# Editing a nanobody against a RelE/ParE family toxin

The target was a type II toxin-antitoxin system RelE/ParE family toxin from Gordonibacter urolithinfaciens.

Target sequence: MPKVIISEEFVEATAEVYSERVFNDLYRLVEMLEALPELGSTELPYAIKKRFGKDCRKIVIAPFDILYRYDKVEDTVYVAALIHQRRVH

Starting nanobody, numbered sequentially along the chain: QVQLVESGGALVQPGGSLRLSCAASGFTSRFSFMRWYRQAPGKEREWVAGMFITYGATSYEDSVKGRFTISRDDARNTVYLQMNSLKPEDTAVYYCNVYSGRQYWGQGTQVTVSS

Every structure and binding effect here was computed rather than measured, and the predictions may be mistaken.

## 1. F33→D/Q103→D

We began with F33→D/Q103→D, and predicted affinity fell sharply. In the parent, the starting nanobody, F33 in CDR1 rested on the target's T14 and F23. Q103 in CDR3 lay against target E20 and F23 and hydrogen-bonded to the Y18 backbone. The edited design had no reliable pose, but charges beside a phenyl ring and a glutamate were plausibly unwelcome.

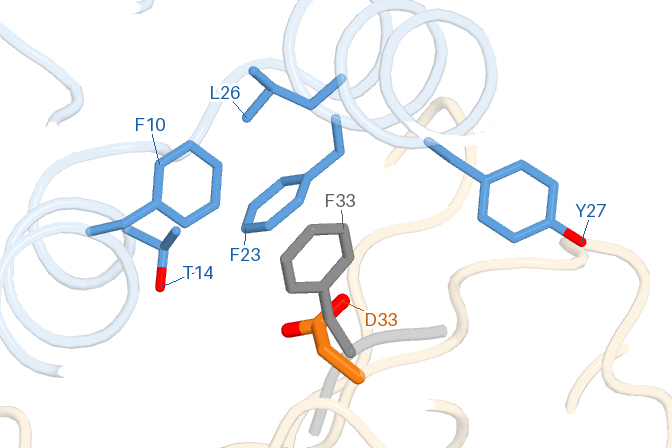
F33→D laid onto the parent's pose near target T14 and F23, with the old side chain gray, the new one orange and target residues blue. The close-ups each come from a single predicted structure, whose polar contacts are dashed; only those that persist from model to model count as bonds in the text.

## 2. S59→D

With S59→D alone, the design underperformed by a wide margin in silico. This CDR2 serine had nestled against E8, V11 and E12 on a target helix, hydrogen-bonding to the E8 backbone. The model could not place the new design with confidence. Aspartate probably suffered from being larger than serine and negatively charged between two glutamates.

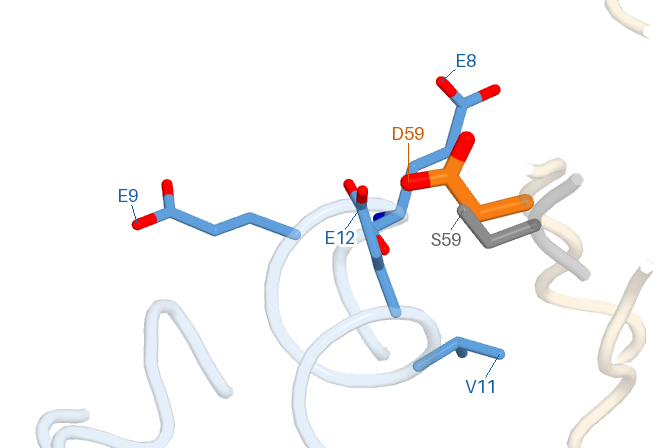
S59→D beside target E8, V11 and E12.

## 3. Y99→W/Q103→D

Next came Y99→W/Q103→D, which lowered predicted affinity. Y99 in CDR3 had touched the target's F23 and N24, hydrogen-bonding to both the side chain and backbone of N24. No trustworthy pose emerged, so we could not tell whether the bulkier ring, the acid near target E20, or both were responsible.

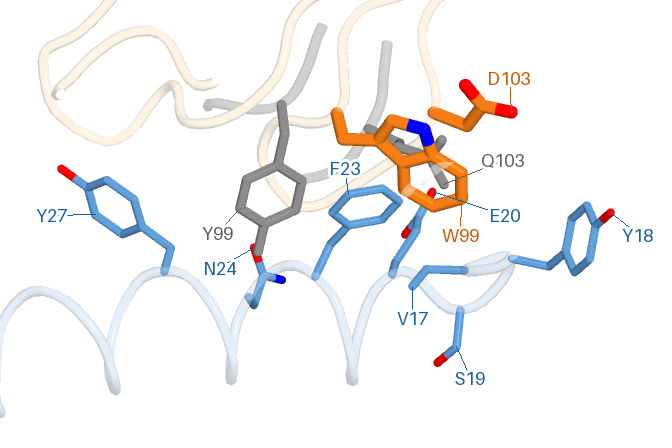
Y99→W/Q103→D near target E20, F23 and N24.

## 4. S32→R

S32→R left predicted affinity about level. Arginine at this CDR1 position leaned on the target's Y27, as serine had, without gaining a charged partner. Elsewhere, binder Y99 lost its bond to the target's N24 backbone, and binder Q103 slipped off target E20 and F23. We kept the parent.

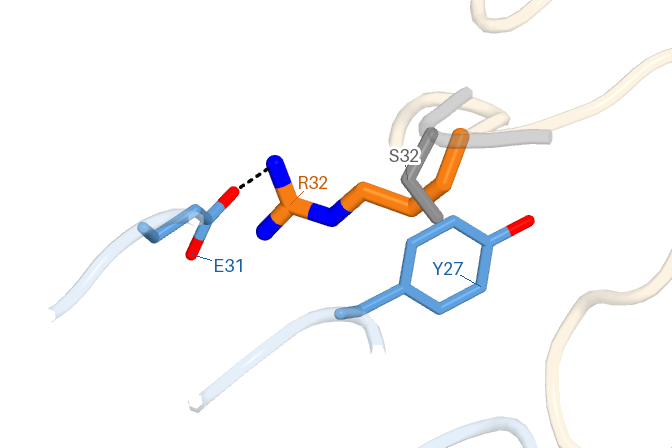
S32→R with target Y27 and E31.

## 5. Y99→F

The design carrying Y99→F outperformed the parent in silico. Removing the hydroxyl ended the hydrogen bonds to target N24, yet the ring stayed against F23 and N24 and also reached E20. Binder Q103 lost its contact with target F23. Apparently nonpolar contact mattered more here than those bonds, which may barely have repaid the cost of taking a hydroxyl out of water. This design became the parent.

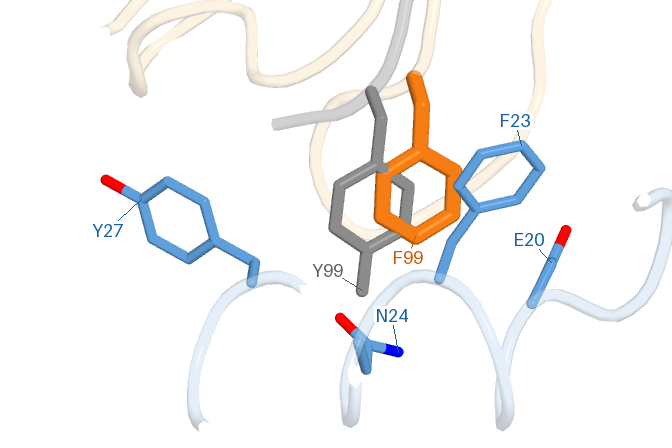
Y99→F among target E20, F23 and N24.

## 6. S32→L/S59→T

Predicted affinity dropped steeply with S32→L/S59→T. The binder's S32 had met target Y27, and its S59 had sat against target E8, V11 and E12. The new design's pose was too uncertain to read. Even threonine's extra methyl might have crowded the site at 59, although the leucine could also have been at fault.

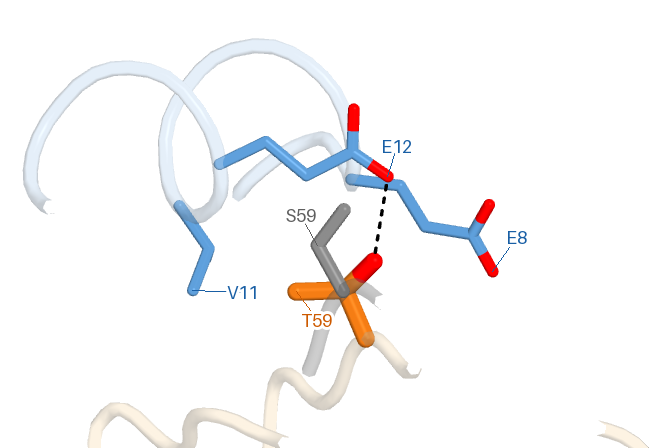
S59→T next to target E8, V11 and E12.

## 7. T54→K

T54→K raised predicted affinity. Threonine at this CDR2 position had only grazed the target's Y27, whereas lysine lay along E31 and formed salt bridges with E31 and E34. A long, positive side chain seemed well matched to this acidic end of the helix. The gain came even though binder R35 and Y37 lost their bonds to the target's V17 and A15 backbones, and binder F99 left target N24. We carried K54 forward.

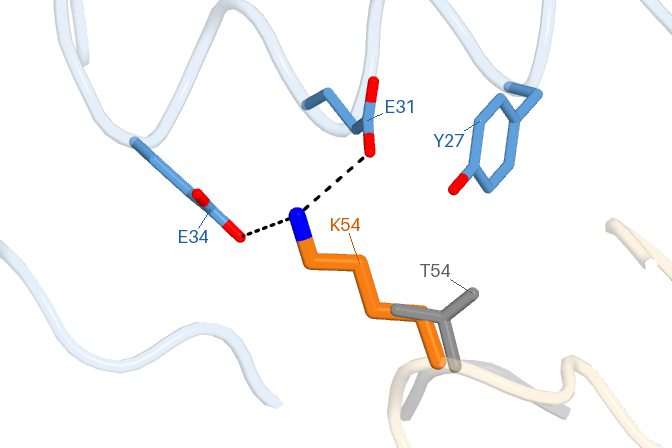
T54→K with target Y27, E31 and E34.

## 8. Y55→I

After Y55→I, the design fell far short of the parent in silico. This CDR2 tyrosine had spanned the target's strand residues V4 and I6 and helix residues V30 and E34, hydrogen-bonding to E34. Isoleucine reached only I6 and V30. Next door, binder K54 shifted toward target Y27 and lost its salt bridge with E34. Hydrophobicity alone seemed insufficient where tyrosine had offered length and a polar tip.

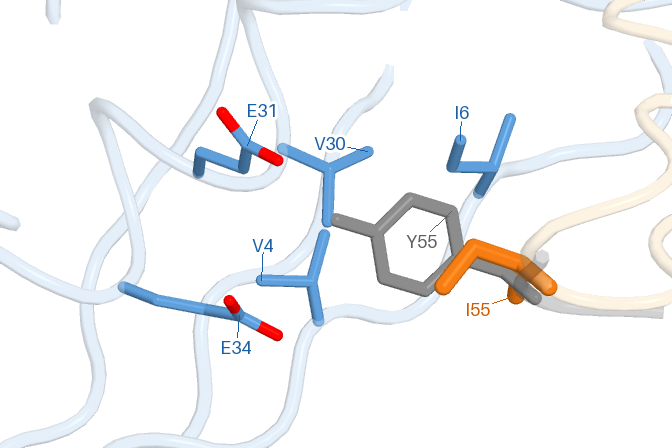
Y55→I amid target V4, I6, V30 and E34.

## 9. M34→L/F99→V

M34→L/F99→V brought a rise in predicted affinity. Neither residue at CDR1 position 34 made lasting contact with the target. At 99, phenylalanine had touched target E20 and F23, while valine touched only F23, and binder Q103 regained its own contact with that ring. A smaller side chain may have let CDR3 settle, or leucine may have helped from within the nanobody. Both edits entered the new parent, their contributions unseparated.

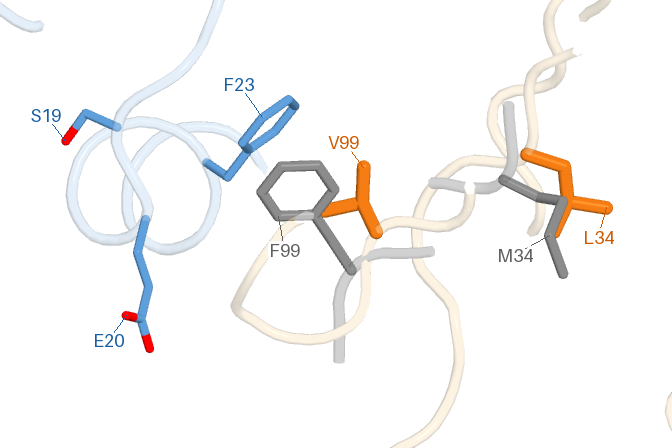
F99→V and M34→L, with target S19, E20 and F23.

## 10. F33→K/S59→W

The pair F33→K/S59→W underperformed badly in silico. In the parent, F33 covered the target's T14, F23 and L26, and S59 fitted against target E8 and V11. No dependable pose was found. A charge on a largely nonpolar patch and an indole in a serine-sized space were both plausible causes.

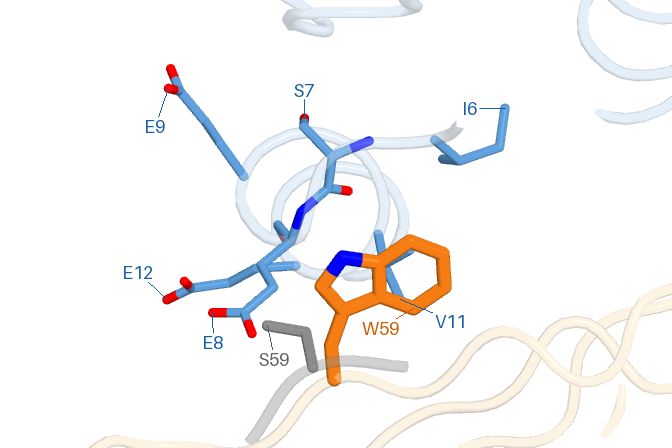
S59→W laid onto the parent's pose near target E8, V11 and E12.

## 11. K54→A/Y55→P

Predicted affinity plunged with K54→A/Y55→P. Alanine gave up the salt bridges to target E31 and E34 and merely brushed V30. Proline still touched target V4, I6 and V30, but lost E34 and may have distorted CDR2. Binder R35, Y37 and Q103 recovered hydrogen bonds to the target's backbone, which evidently did not make up for abandoning the glutamates.

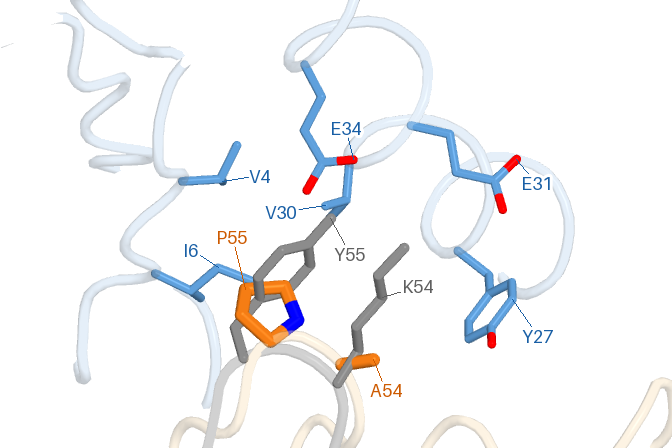
Y55→P and K54→A near target V4, I6, V30, E31 and E34.

## 12. A57→V/G101→L

With A57→V/G101→L, predicted affinity fell. Valine in CDR2 extended alanine's contact with target I6 to E8 and V11. In CDR3, glycine had skimmed target E20 and N24, and leucine bonded to N24 through its backbone. Binder R35, Y37 and Q103 again recovered bonds to the target's backbone. These added contacts did not explain the loss; crowding or reduced loop flexibility was possible.

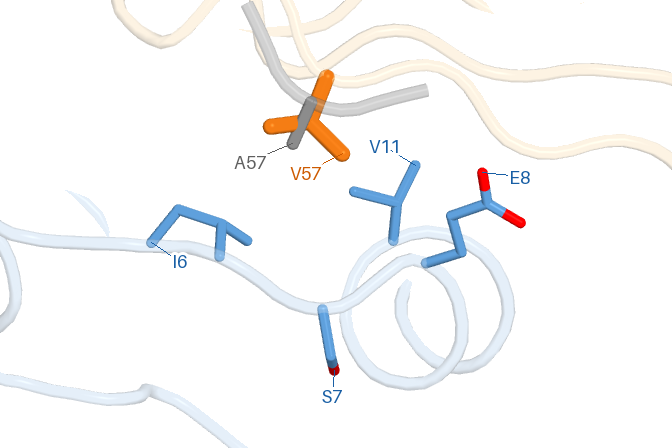
A57→V beside target I6, E8 and V11.

## 13. F33→K/Q103→V

F33→K/Q103→V substantially underperformed the parent in silico. Lysine hydrogen-bonded to target T14 and the V11 backbone and still touched F23, but no longer reached L26. Valine met target E20, giving up glutamine's contact with F23 and its bond to the V17 backbone. Binder R35 also left target F23, and binder F52 left V30. New polar bonds seemed a poor exchange for that nonpolar coverage, though neither edit could be blamed alone.

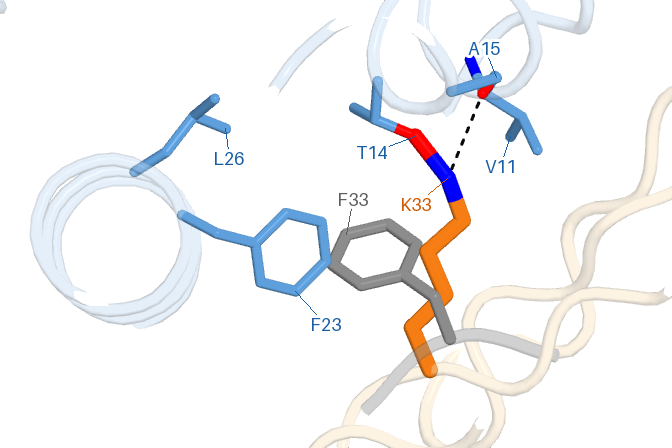
F33→K with target V11, T14, F23 and L26.

## 14. G50→W

The single edit G50→W sent predicted affinity far down. Glycine at the start of CDR2 had scarcely touched the target's V11, which might have suggested a gap to fill. With tryptophan, however, the complex had no convincing pose. Most likely the space was much too small for an indole.

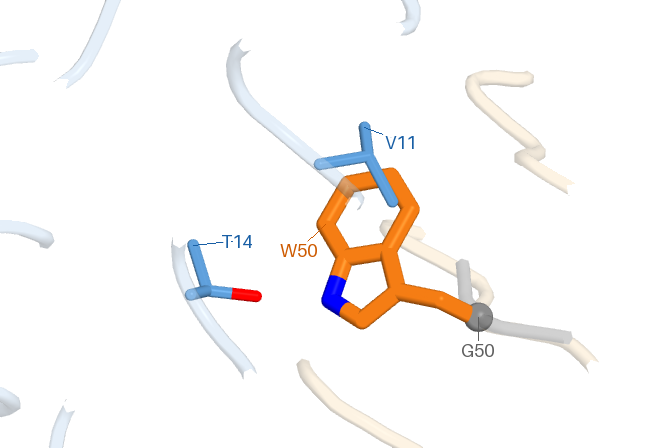
G50→W laid onto the parent's pose near target V11 and T14.

## 15. F33→D/Q103→D

F33→D/Q103→D returned on the current parent, and predicted affinity fell heavily. Neither aspartate held a steady contact with the target. The phenylalanine's hold on target T14, F23 and L26 was gone, as were the glutamine's contact with F23 and its bond to the V17 backbone. Short, charged side chains probably favored water over the surface around that target ring.

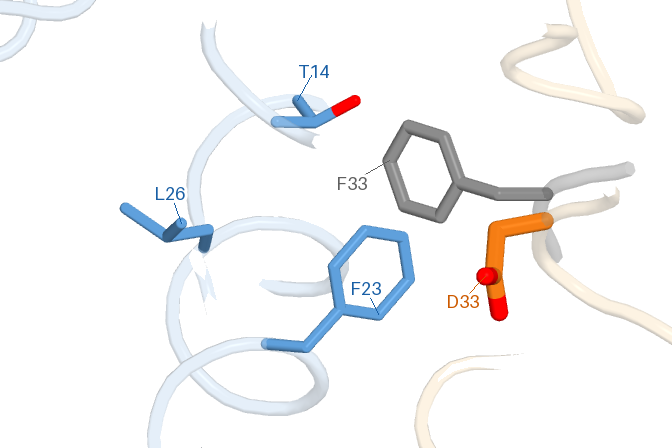
F33→D near target T14, F23 and L26.

## 16. F52→Y/Q103→W

The design with F52→Y/Q103→W outperformed the parent in silico. In CDR2, tyrosine kept phenylalanine's contacts with target I6, F10, Y27 and V30, and added hydrogen bonds to E31 and the Y27 backbone. In CDR3, tryptophan spread across target Y18, E20 and F23, its backbone bonding to E20, while glutamine's bond to target V17 was lost.

Binder S32 also gained a hydrogen bond to target Y27. On the other hand, binder K54 lost its salt bridge with target E31, binder Y55 traded target V30 for E31, and framework D62 approached the like-charged target E12. The added hydroxyl and broader ring plausibly outweighed those costs, in unknown shares. We carried both edits forward.

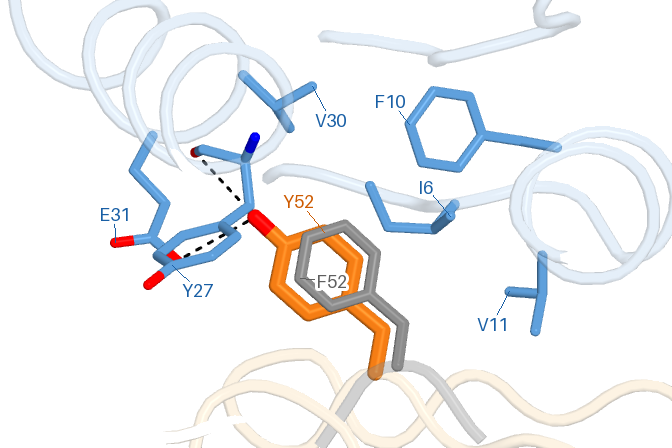
F52→Y among target I6, F10, Y27, V30 and E31.

## 17. S32→R/V99→I

Predicted affinity hardly moved with S32→R/V99→I. Arginine stayed on target Y27 and exchanged serine's hydrogen bond for a salt bridge with E31. Isoleucine touched target F23, just as valine had. Meanwhile, binder R35 lost contact with target F23, and binder Y52 no longer rested against E31. Gains and losses may have canceled, and the parent stayed.

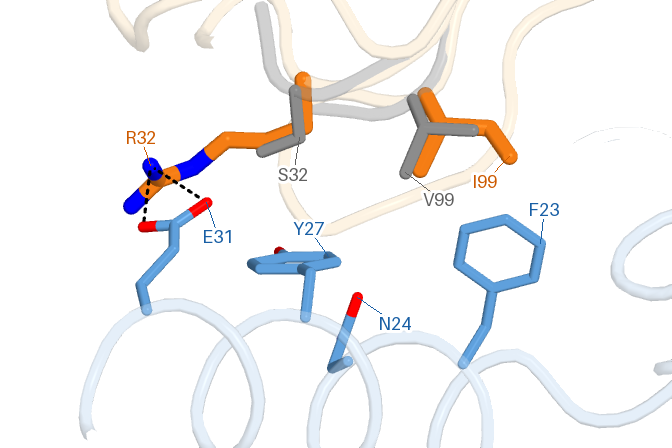
S32→R and V99→I with target F23, Y27 and E31.

## 18. G50→T

G50→T performed on a par with the parent in silico. Threonine turned glycine's glancing touch on target V11 into a fuller contact. Binder W103 picked up target S19, while binder Y52 stopped resting on Y27. The site apparently had room for a modest side chain without rewarding it, and we retained glycine.

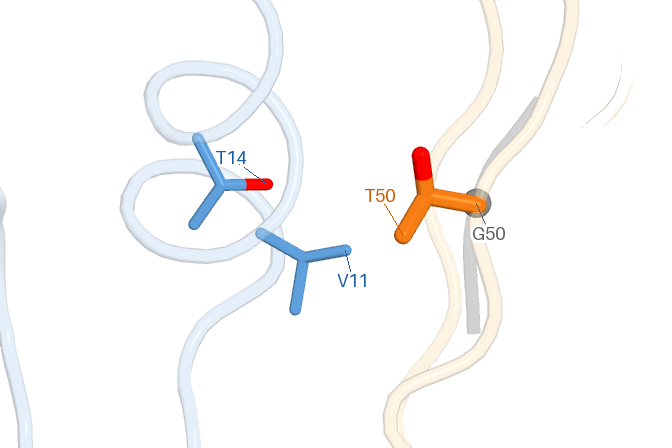
G50→T beside target V11 and T14.

## What this target wanted

The best design overall was design 16, which combined M34→L, F52→Y, T54→K, Y99→V and Q103→W. Its predicted affinity was far above that of the starting nanobody, and its interface was modeled with confidence.

Final sequence: QVQLVESGGALVQPGGSLRLSCAASGFTSRFSFLRWYRQAPGKEREWVAGMYIKYGATSYEDSVKGRFTISRDDARNTVYLQMNSLKPEDTAVYYCNVVSGRWYWGQGTQVTVSS

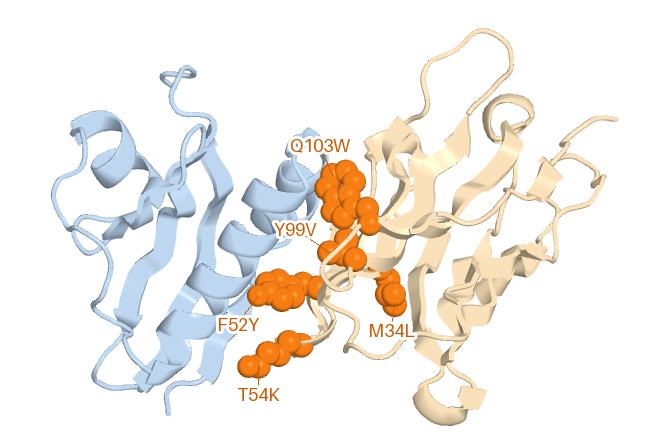
The final complex, with the target pale blue, the binder pale orange and the side chains that differ from the start as orange spheres.

The predictions favored aromatic coverage of two patches on the target. Around its F23, the binder used F33 and W103, supported by R35 and a nonpolar residue at 99, where valine sufficed. Across the target's V4, I6, F10, Y27 and V30, the binder used Y52 and Y55, whose hydroxyls could also reach target E31 and E34. A positive K54 complemented those glutamates.

Along the target helix from E8 to A15, framework W47 lay on E12 and A15, and the predictions favored small binder residues nearby: serine at 59, alanine at 57, and glycine or threonine at 50. Binder position 32 tolerated either serine or arginine.

The changes to avoid, on these predictions, were bulk at binder position 50, acid or bulk at 59, and loss of the tyrosine at 55. Designs with a charge at 33 or an aspartate at 103 also underperformed in silico, though those edits always came in pairs. Extra contacts alone were no guarantee of higher predicted affinity; the better guide was whether a side chain suited the size and chemistry of its site.